DUF433 domain-containing protein: reading an antibody interface one substitution at a time

Target, DUF433 domain-containing protein (bacterial): MTLSTTIYPYITANKTILGGVPIIEGTRISVRAIAGYYQMGMSVDEILAILSHLRPSQVLSALAYYFDHQQKIDQDLANASDAEFWKSQVLIYP
Starting antibody Fv, each chain numbered sequentially from 1: VH: EVQLQQSGPELVRPGASMKISCKASGYTNTNYYINWVKQSHGKNLEWIGLIFPVFGKSSYNQKFKGKATLTVDKSSSTAYMELLSLTSEDSAVYYCARVNLEGDGFIPEEYWGQGTTLTVSS VL: QAVVTQESALTTSPGETVTLTCRSSTGAITDANFPNWVQEKPDHLFTGLIGGTDNVLPGVPARFSGSLIGDKAALTITGAQTEDEAIYFCALDYVPYLVFGGGTKLTVL

Backbone model:
Amino acid sequence: MTLSTTIYPYITANKTILGGVPIIEGTRISVRAIAGYYQMGMSVDEILAILSHLRPSQVLSALAYYFDHQQKIDQDLANASDAEFWKSQVLIYP
Amino acid sequence: EVQLQQSGPELVRPGASMKISCKASGYTNTNYYINWVKQSHGKNLEWIGLIFPVFGKSSYNQKFKGKATLTVDKSSSTAYMELLSLTSEDSAVYYCARVNLEGDGFIPEEYWGQGTTLTVSS
Amino acid sequence: QAVVTQESALTTSPGETVTLTCRSSTGAITDANFPNWVQEKPDHLFTGLIGGTDNVLPGVPARFSGSLIGDKAALTITGAQTEDEAIYFCALDYVPYLVFGGGTKLTVL
Repeated sequence: MTLSTTIYPYITANKTILGGVPIIEGTRISVRAIAGYYQMGMSVDEILAILSHLRPSQVLSALAYYFDHQQKIDQDLANASDAEFWKSQVLIYP
Repeated sequence: EVQLQQSGPELVRPGASMKISCKASGYTNTNYYINWVKQSHGKNLEWIGLIFPVFGKSSYNQKFKGKATLTVDKSSSTAYMELLSLTSEDSAVYYCARVNLEGDGFIPEEYWGQGTTLTVSS
Repeated sequence: QAVVTQESALTTSPGETVTLTCRSSTGAITDANFPNWVQEKPDHLFTGLIGGTDNVLPGVPARFSGSLIGDKAALTITGAQTEDEAIYFCALDYVPYLVFGGGTKLTVL
């Protein structure tokens, strides 16, 4: 599956894997997870130390995808961190 | 065996600051992080934040930014949480929990400290 | 921050199968949320049970299993025992953020 006219090596999306979010191909590591580490201030080398089975090219490609889609990914991360907002949005589940 | 030992219970005055320690033993790997958790009134768990000790990088729940500061002393394998400007609402039991990123890097092992009771008296 | 919702209390009997659920306010829970389950027994004794959807942690009794059911994460106790009476928390990982559910008090009568 092509995610844009720009091809991101090692980045794919498959509905059967993590609900179709962008991931590093051959893994269950999402671009959002890589973006989360980046937002903590981690370098590529620090991310690789945590995810030692990855290559630099895979992390860099995930970051490239992140920068090109930064508004969407940053909103997902901000929503996850905004406890006060979500507490005011009480949802009733069946 | 993996063991997390937290500092003992504290009674402090409003407006003070205090630091809780969490000492790990039995570990040799560097691929882990420490979560800090607040338990209010016997049930509610709130995630405060986490820290990767090797890198000193941390992430905080927005609610606790400015309230909590996470640090680590690598030489003693001790993580610290400092709580600032204490009020009675900070009275709770605080836990550290170590998450090891072993195996395929996606299946954490999680170990909890015994908890530190903080009482902020009026 | 996402709100993670659990049943406040459930009652079961020894030998019964009981399923606890966990729902996110942000949408369907997937493996990417790395749903965890933690047991709290009296005197603040916390023990990790499930370390991501269905990965049972070392030393956890075989009667505990984890899964995704529809949009929810689930913890199933097959053949509940009286010592399983505890509070069970789910937590969702949104690297680098962790969000706890409100906890389910399980009573085994």

All structures and binding outcomes here are computed predictions, not laboratory results.

1. The template is the starting design, and this variant carries VH F52D and VL Y94R. In the template, VH F52 sits in CDR-H2 against target Y37, M40, M42 and I50, while VL Y94 in CDR-L3 rests on target A80. The variant is a poorer predicted binder, so the template stands. The model gives no reliable placement for either new side chain. A likely reason is that aspartate puts a negative charge where F52 had mostly greasy neighbors, though Y94R may contribute too.

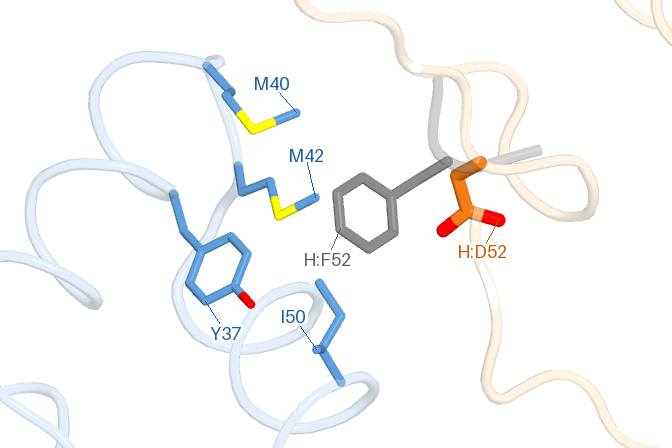
VH F52D laid onto the earlier design's pose, with the old side chain in gray, the new one in orange and target Y37, M40, M42 and I50 in blue. Only one of the repeated predictions is pictured each time, with dashes for its possible hydrogen bonds; the text goes by what most predictions agree on, which may be fewer bonds.

2. Next come VH F106G and VL P96R. VH F106, in CDR-H3, has no steady contact with the target; VL P96, in CDR-L3, packs against target G36 and M40. This variant is superior by the score, and both substitutions enter the template. R96 still lies on G36 and M40, G106 touches nothing, and the VL framework residues Q1 and V3 lose some packing at target D82, A83 and W86. Those contacts don't explain the gain, nor do they show which substitution matters.

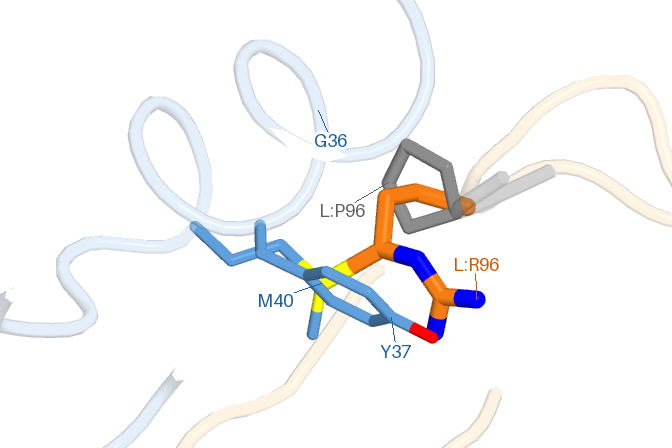
VL P96R, drawn with target G36, Y37 and M40.

3. Four substitutions arrive together: VH F52I and E102D, and VL T26R and G27I. F52 still covers target Y37, M40, M42 and I50. VH E102 (CDR-H3) makes only slight contact with target L51, VL T26 (CDR-L1) packs on target W86, and VL G27 beside it has no steady contact. The variant is less likely to bind, by the model, and the template is unchanged. No new contacts can be read with confidence. Isoleucine is greasy but lacks the aromatic ring, which may be part of the trouble; the other three changes can't be ruled out.

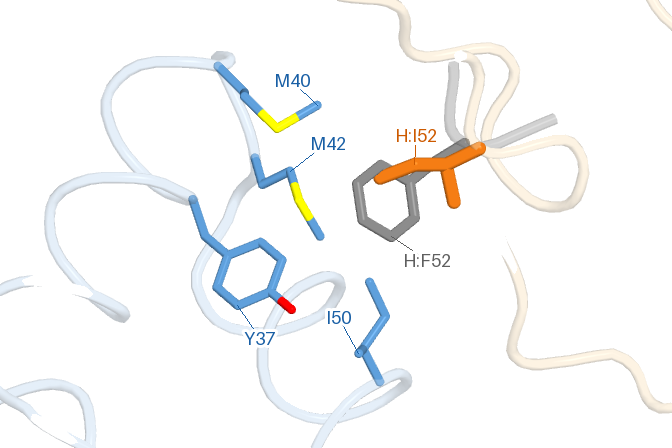
VH F52I, drawn with target Y37, M40, M42 and I50.

4. This variant combines VH S58T with VL A32S, D54S and N55E. VH S58 (CDR-H2) grazes target M40, VL A32 (CDR-L1) packs on target L18, and VL D54 and N55 (CDR-L2) have no steady contact. It is a better predicted binder, and all four substitutions join the template. VL S32 now H-bonds to target R32, T58 still only grazes M40, and S54 and E55 remain free of steady contacts. Elsewhere, VH K57 loses its H-bond to the backbone of target G41, and VL Q1 and T26 lose contacts. The serine's polar group may help beside R32, but the four effects are not separated.

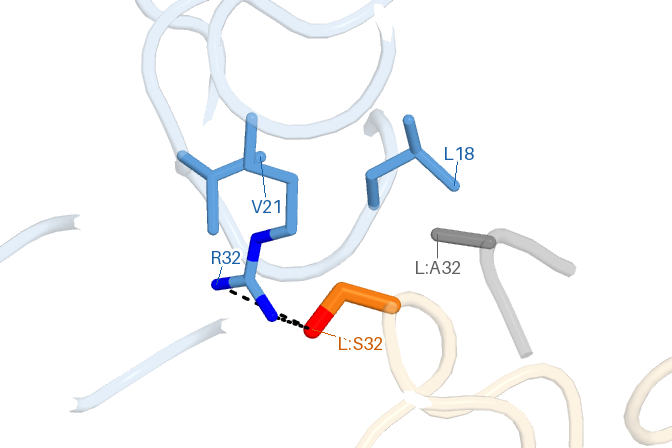
VL A32S, drawn with target L18, V21 and R32.

5. Here VH F52Y is paired with VL R96D. F52 has the same four target neighbors as before. In the current template, VL R96 packs on target G36, Q39 and M40, H-bonds to Q39 and forms a salt bridge with D82. The pair is expected to hurt binding badly, and the template stays put. Neither new side chain has a dependable modelled position. Aspartate reverses the charge facing D82, so repulsion is a plausible cause, with the share owed to F52Y unknown.

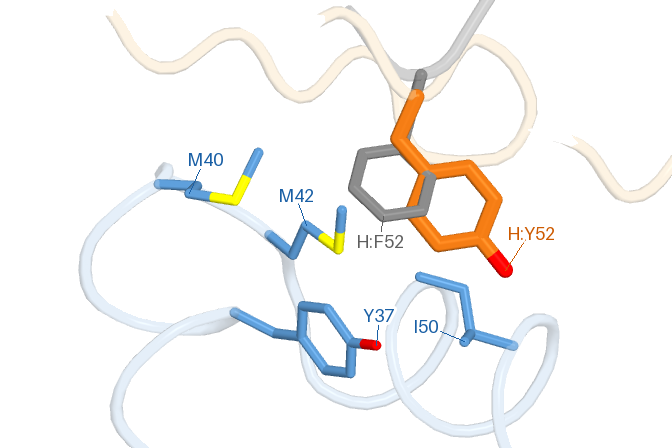
VH F52Y laid onto the earlier design's pose, with target Y37, M40, M42 and I50.

6. Now VH F52M and F55L come with VL S32D and R96P. F52 and R96 have the contacts just described; VH F55, also in CDR-H2, packs on target E46, A49 and I50, and VL S32 H-bonds to target R32. By the score this variant is far inferior, and none of it is carried forward. The new contacts can't be trusted. Proline cannot replace arginine's charge near D82, which is one possible factor among four changes.

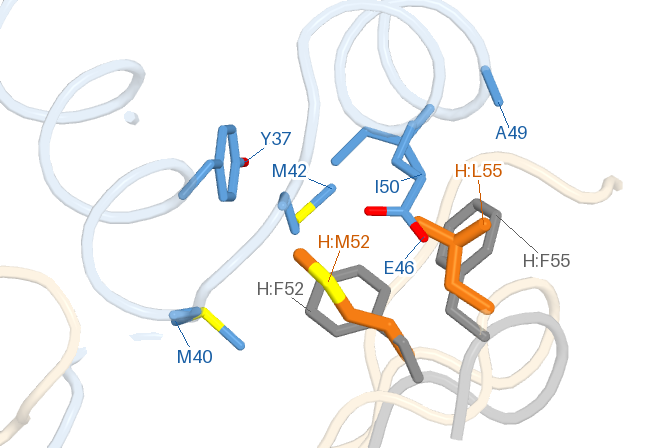
VH F52M and F55L, drawn with target Y37, M40, M42, E46, A49 and I50.

7. VH F52Y appears again, this time with VL V95L. F52 still packs on target Y37, M40, M42 and I50, and VL V95, in CDR-L3, packs on target R32, A33, G36 and L77. The model makes this a much poorer predicted binder, and the template does not change. There is again no reliable placement to inspect. Tyrosine keeps the ring but adds a polar hydroxyl, and leucine is bulkier than valine; either could disturb a close fit.

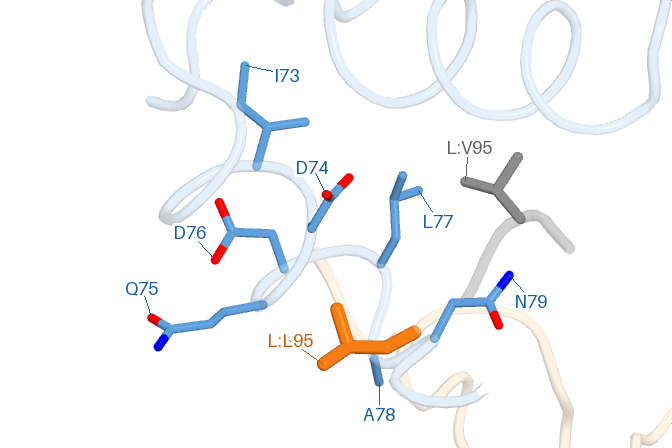
VL V95L laid onto the earlier design's pose, with target I73, D74, Q75, D76, L77, A78 and N79.

8. A single substitution, VL P35V, falls at the end of CDR-L1, where P35 has no steady target contact. The variant is more likely to bind, by the model, and V35 becomes part of the template. V35 doesn't touch the target either. Around it, VH N31 swaps an H-bond to the backbone of target I50 for one to S52, VH L101 packs on I50, VL S32 gains an H-bond to target K72, and VL D31 leaves L18. Any benefit must be indirect; valine is less rigid than proline, so the loop may settle differently.

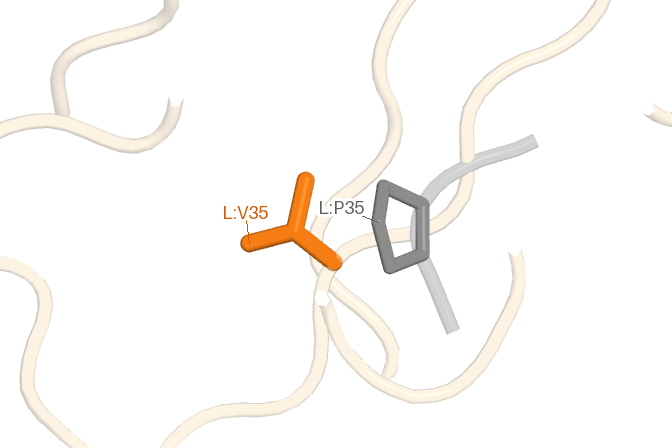
VL P35V, with no target residue close enough to be drawn.

9. VH F55V and VL D31E are made together. VH F55 packs on target E46, A49 and I50, while VL D31 (CDR-L1) lightly touches target L18, G19 and V21. The double variant is a better predicted binder, and both substitutions are carried forward. V55 packs on M42, E46 and I50, and E31 keeps the same light touches. VL E55 gains packing on L18, while VH L101 lets go of I50. Valine is smaller than phenylalanine but still hydrophobic, which seems to suit this spot, although D31E may share the credit.

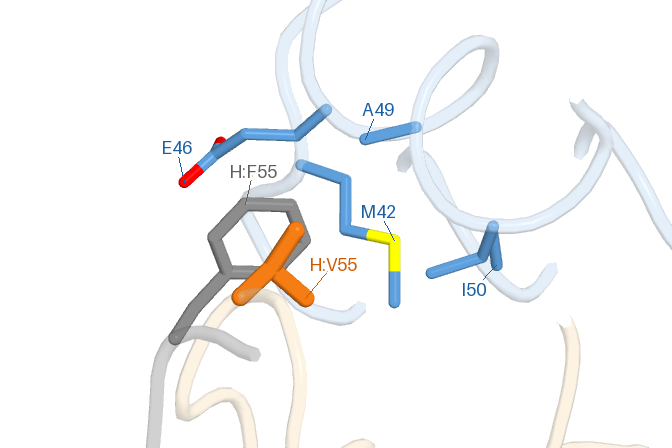
VH F55V, drawn with target M42, E46, A49 and I50.

10. VH N31L is tried with VL F34S. VH N31 (CDR-H1) packs on target I50 and L51 and H-bonds to both the side chain and the backbone of S52. VL F34 (CDR-L1) packs on target L18, V21, S30 and R32. The variant is inferior by the score, so the template holds. L31 keeps only I50, S34 merely grazes R32, and VL E55 loses L18. Leucine cannot make the side-chain H-bonds and serine is much smaller than phenylalanine, so either loss could matter.

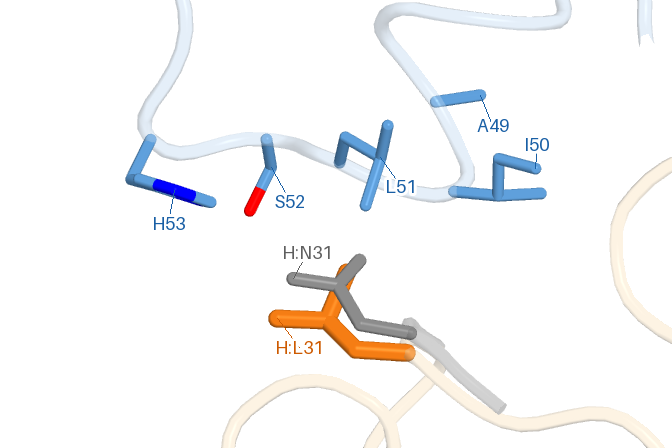
VH N31L, drawn with target A49, I50, L51, S52 and H53.

11. Four VL substitutions follow: N33D, F34D, E55N and R96P. N33 barely reaches target R32, and F34 has the contacts given above. E55 packs on target L18 and R28 with a salt bridge to R28; R96 packs on G36, Q39 and M40 with a salt bridge to D82. This variant is expected to hurt severely, and the template is kept. D34 only brushes L18, D33 and N55 have no steady contact, and P96 retains just G36 and M40. VH E102 picks up a salt bridge with R28, evidently not enough. Two salt bridges and most of F34's packing vanish together, so the blame can't be divided.

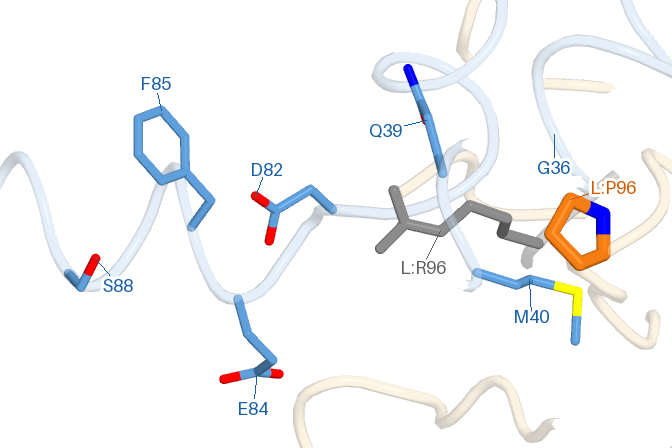
VL R96P, drawn with target G36, Q39, M40, D82, E84, F85 and S88.

12. The next pair is VH F52V and VL V95T. F52 packs on target Y37, M40, M42 and I50; V95 packs on target A33, G36, Y37 and L77. The result is a far poorer predicted binder, and the template is untouched. V52 reaches only M42, T95 keeps G36 and Y37, and VH V55 loses M42 and I50. New contacts from VH K57, S59 and L101 don't make up for it. Lost hydrophobic cover is the likely cause, from one position or both.

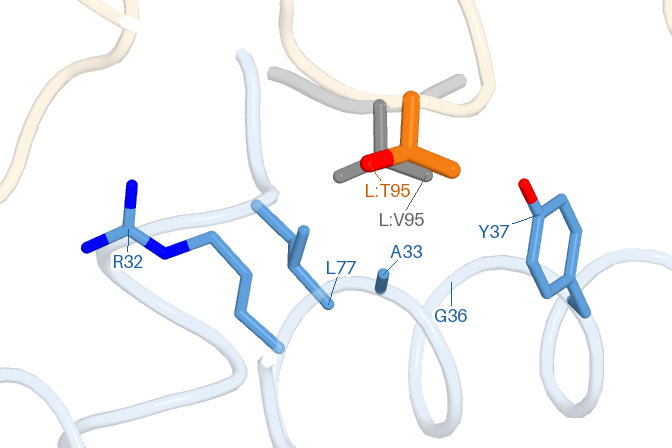
VL V95T, drawn with target R32, A33, G36, Y37 and L77.

13. VH F52L comes alone, replacing the same phenylalanine on target Y37, M40, M42 and I50. The variant is less likely to bind, by the model, and the template remains. L52 keeps M40 and I50 but loses Y37 and M42, and VH K57 no longer packs on G41. With nothing else changed, the drop belongs to this substitution, probably because leucine has no aromatic ring to cover the same surface.

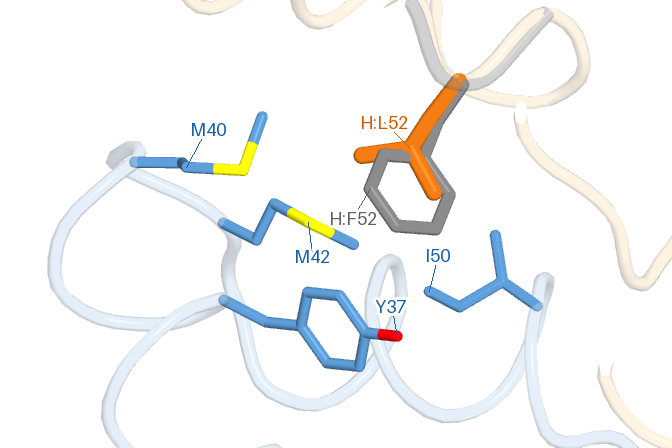
VH F52L, drawn with target Y37, M40, M42 and I50.

14. VH G106H is also a lone substitution, at a CDR-H3 glycine that barely meets target R28. Its predicted binding is about level with the template, which is retained. H106 finds no steady contact, so there is little here for the side chain to affect.

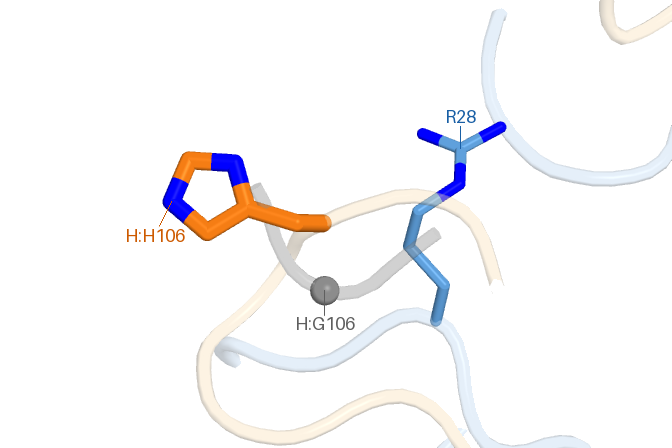
VH G106H, drawn with target R28.

15. VL G52M and Y97F are combined. G52 (CDR-L2) skims target L18, and Y97 (CDR-L3) packs on target N79. By the score the variant is on a par with the template, which stays. M52 now packs on L18 and F97 on A78 and N79, while F34 loses V21. The added hydrophobic contact brings no clear predicted gain, and Y97's hydroxyl seems dispensable in this pairing.

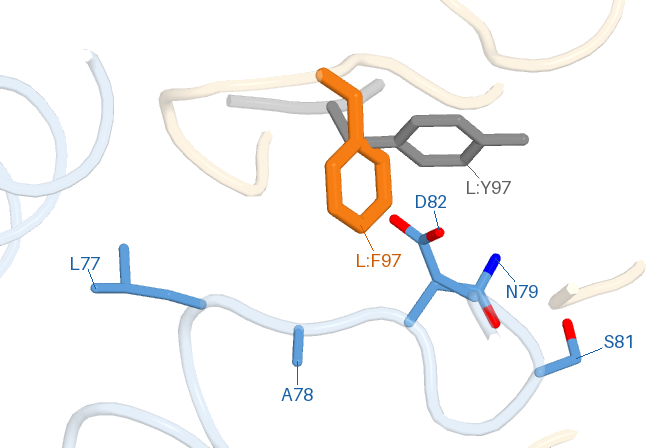
VL Y97F, drawn with target L77, A78, N79, S81 and D82.

16. VL S32W and E55Q change two residues with polar contacts. S32 H-bonds through its backbone to target R32 and through its side chain to K72; E55 packs on target L18 and R28 and forms a salt bridge with R28. The model sees no real difference, and the template is not replaced. W32 packs on V21, P22, K72 and D76, and Q55 stays on L18 and R28 without the charge pairing. Tryptophan's larger surface may offset the lost polar contacts.

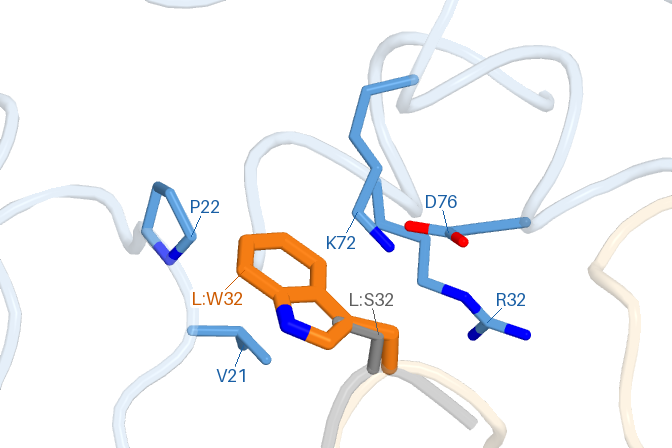
VL S32W, drawn with target V21, P22, R32, K72 and D76.

17. VH E102L stands alone in CDR-H3, where E102 packs on target H53 and H-bonds to it. The variant is predicted to bind about as well as the template, which carries on. L102 still packs on H53 without the H-bond. VH N31 gains an H-bond to the backbone of I50, while VL S32 and E55 each lose a contact. Packing on H53 may be enough at this position.

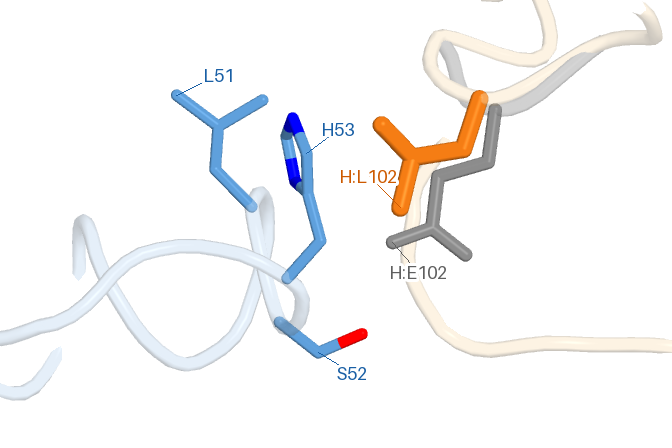
VH E102L, drawn with target L51, S52 and H53.

18. VH L50Y is joined by VH I107A. L50 (CDR-H2) packs on target M40, and I107 (CDR-H3) lightly touches target R28. The variant is a poorer predicted binder, and the template is kept. Y50 still packs on M40 and A107 touches nothing, but the whole pose shifts: VL S32 loses its H-bond to K72, and VL F34 loses V21 and R32. Tyrosine's extra bulk may force that shift, though I107A is not excluded.

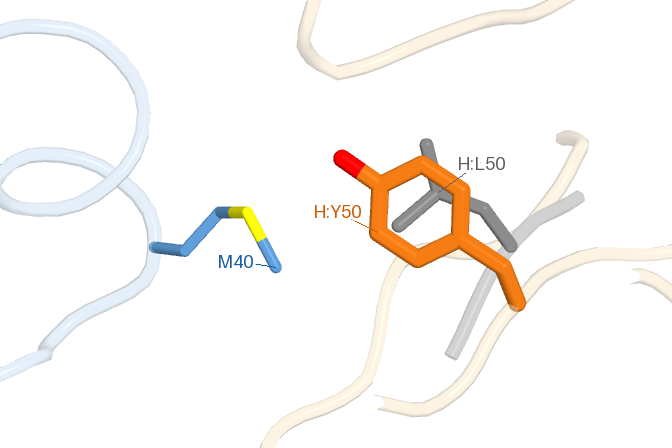
VH L50Y, drawn with target M40.

The best design overall is the template after paragraph 9. It carries VH F55V, S58T and F106G, and VL D31E, A32S, P35V, D54S, N55E and P96R, and is a far better predicted binder than the starting design.

Best design: VH: EVQLQQSGPELVRPGASMKISCKASGYTNTNYYINWVKQSHGKNLEWIGLIFPVVGKTSYNQKFKGKATLTVDKSSSTAYMELLSLTSEDSAVYYCARVNLEGDGGIPEEYWGQGTTLTVSS VL: QAVVTQESALTTSPGETVTLTCRSSTGAITESNFVNWVQEKPDHLFTGLIGGTSEVLPGVPARFSGSLIGDKAALTITGAQTEDEAIYFCALDYVRYLVFGGGTKLTVL

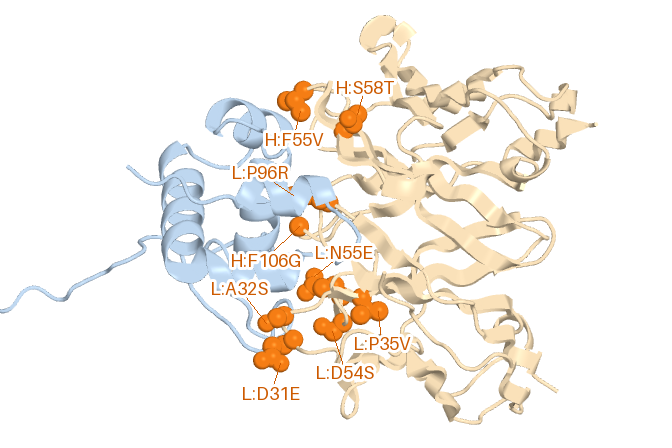
The whole final complex, with the target in pale blue, the binder in pale orange and the side chains that differ from the start as orange spheres.

What this target wants, as far as the predictions go, is a hydrophobic center with well-placed charges around it. VH 52 is the clearest case: phenylalanine covers Y37, M40, M42 and I50, and every replacement tried ranks lower, although only leucine was tested alone. Close by, VH 55 appears to favor a compact hydrophobic residue such as valine. VL V95 fills a similar role against A33, G36, Y37 and L77; leucine and threonine both coincide with large losses, but always alongside a change at F52.

At VL 96, the predictions favor arginine, near Q39 and D82. Aspartate and proline there accompany heavy losses, never in isolation. VH N31, with its H-bonds to S52, and VL F34, packed around L18 and R32, look worth keeping, with the same caution. VH K57 pairs with target E46 and was never varied.

Other positions look forgiving. VH 102 and 106 accept single changes with little predicted effect, and VL 32, 52, 55 and 97 do so in pairs. VL P35V, which helps without touching the target, is a reminder that loop residues away from the interface can matter too. Above all, the predictions advise against trading away F52's aromatic ring or placing negative charge near D82.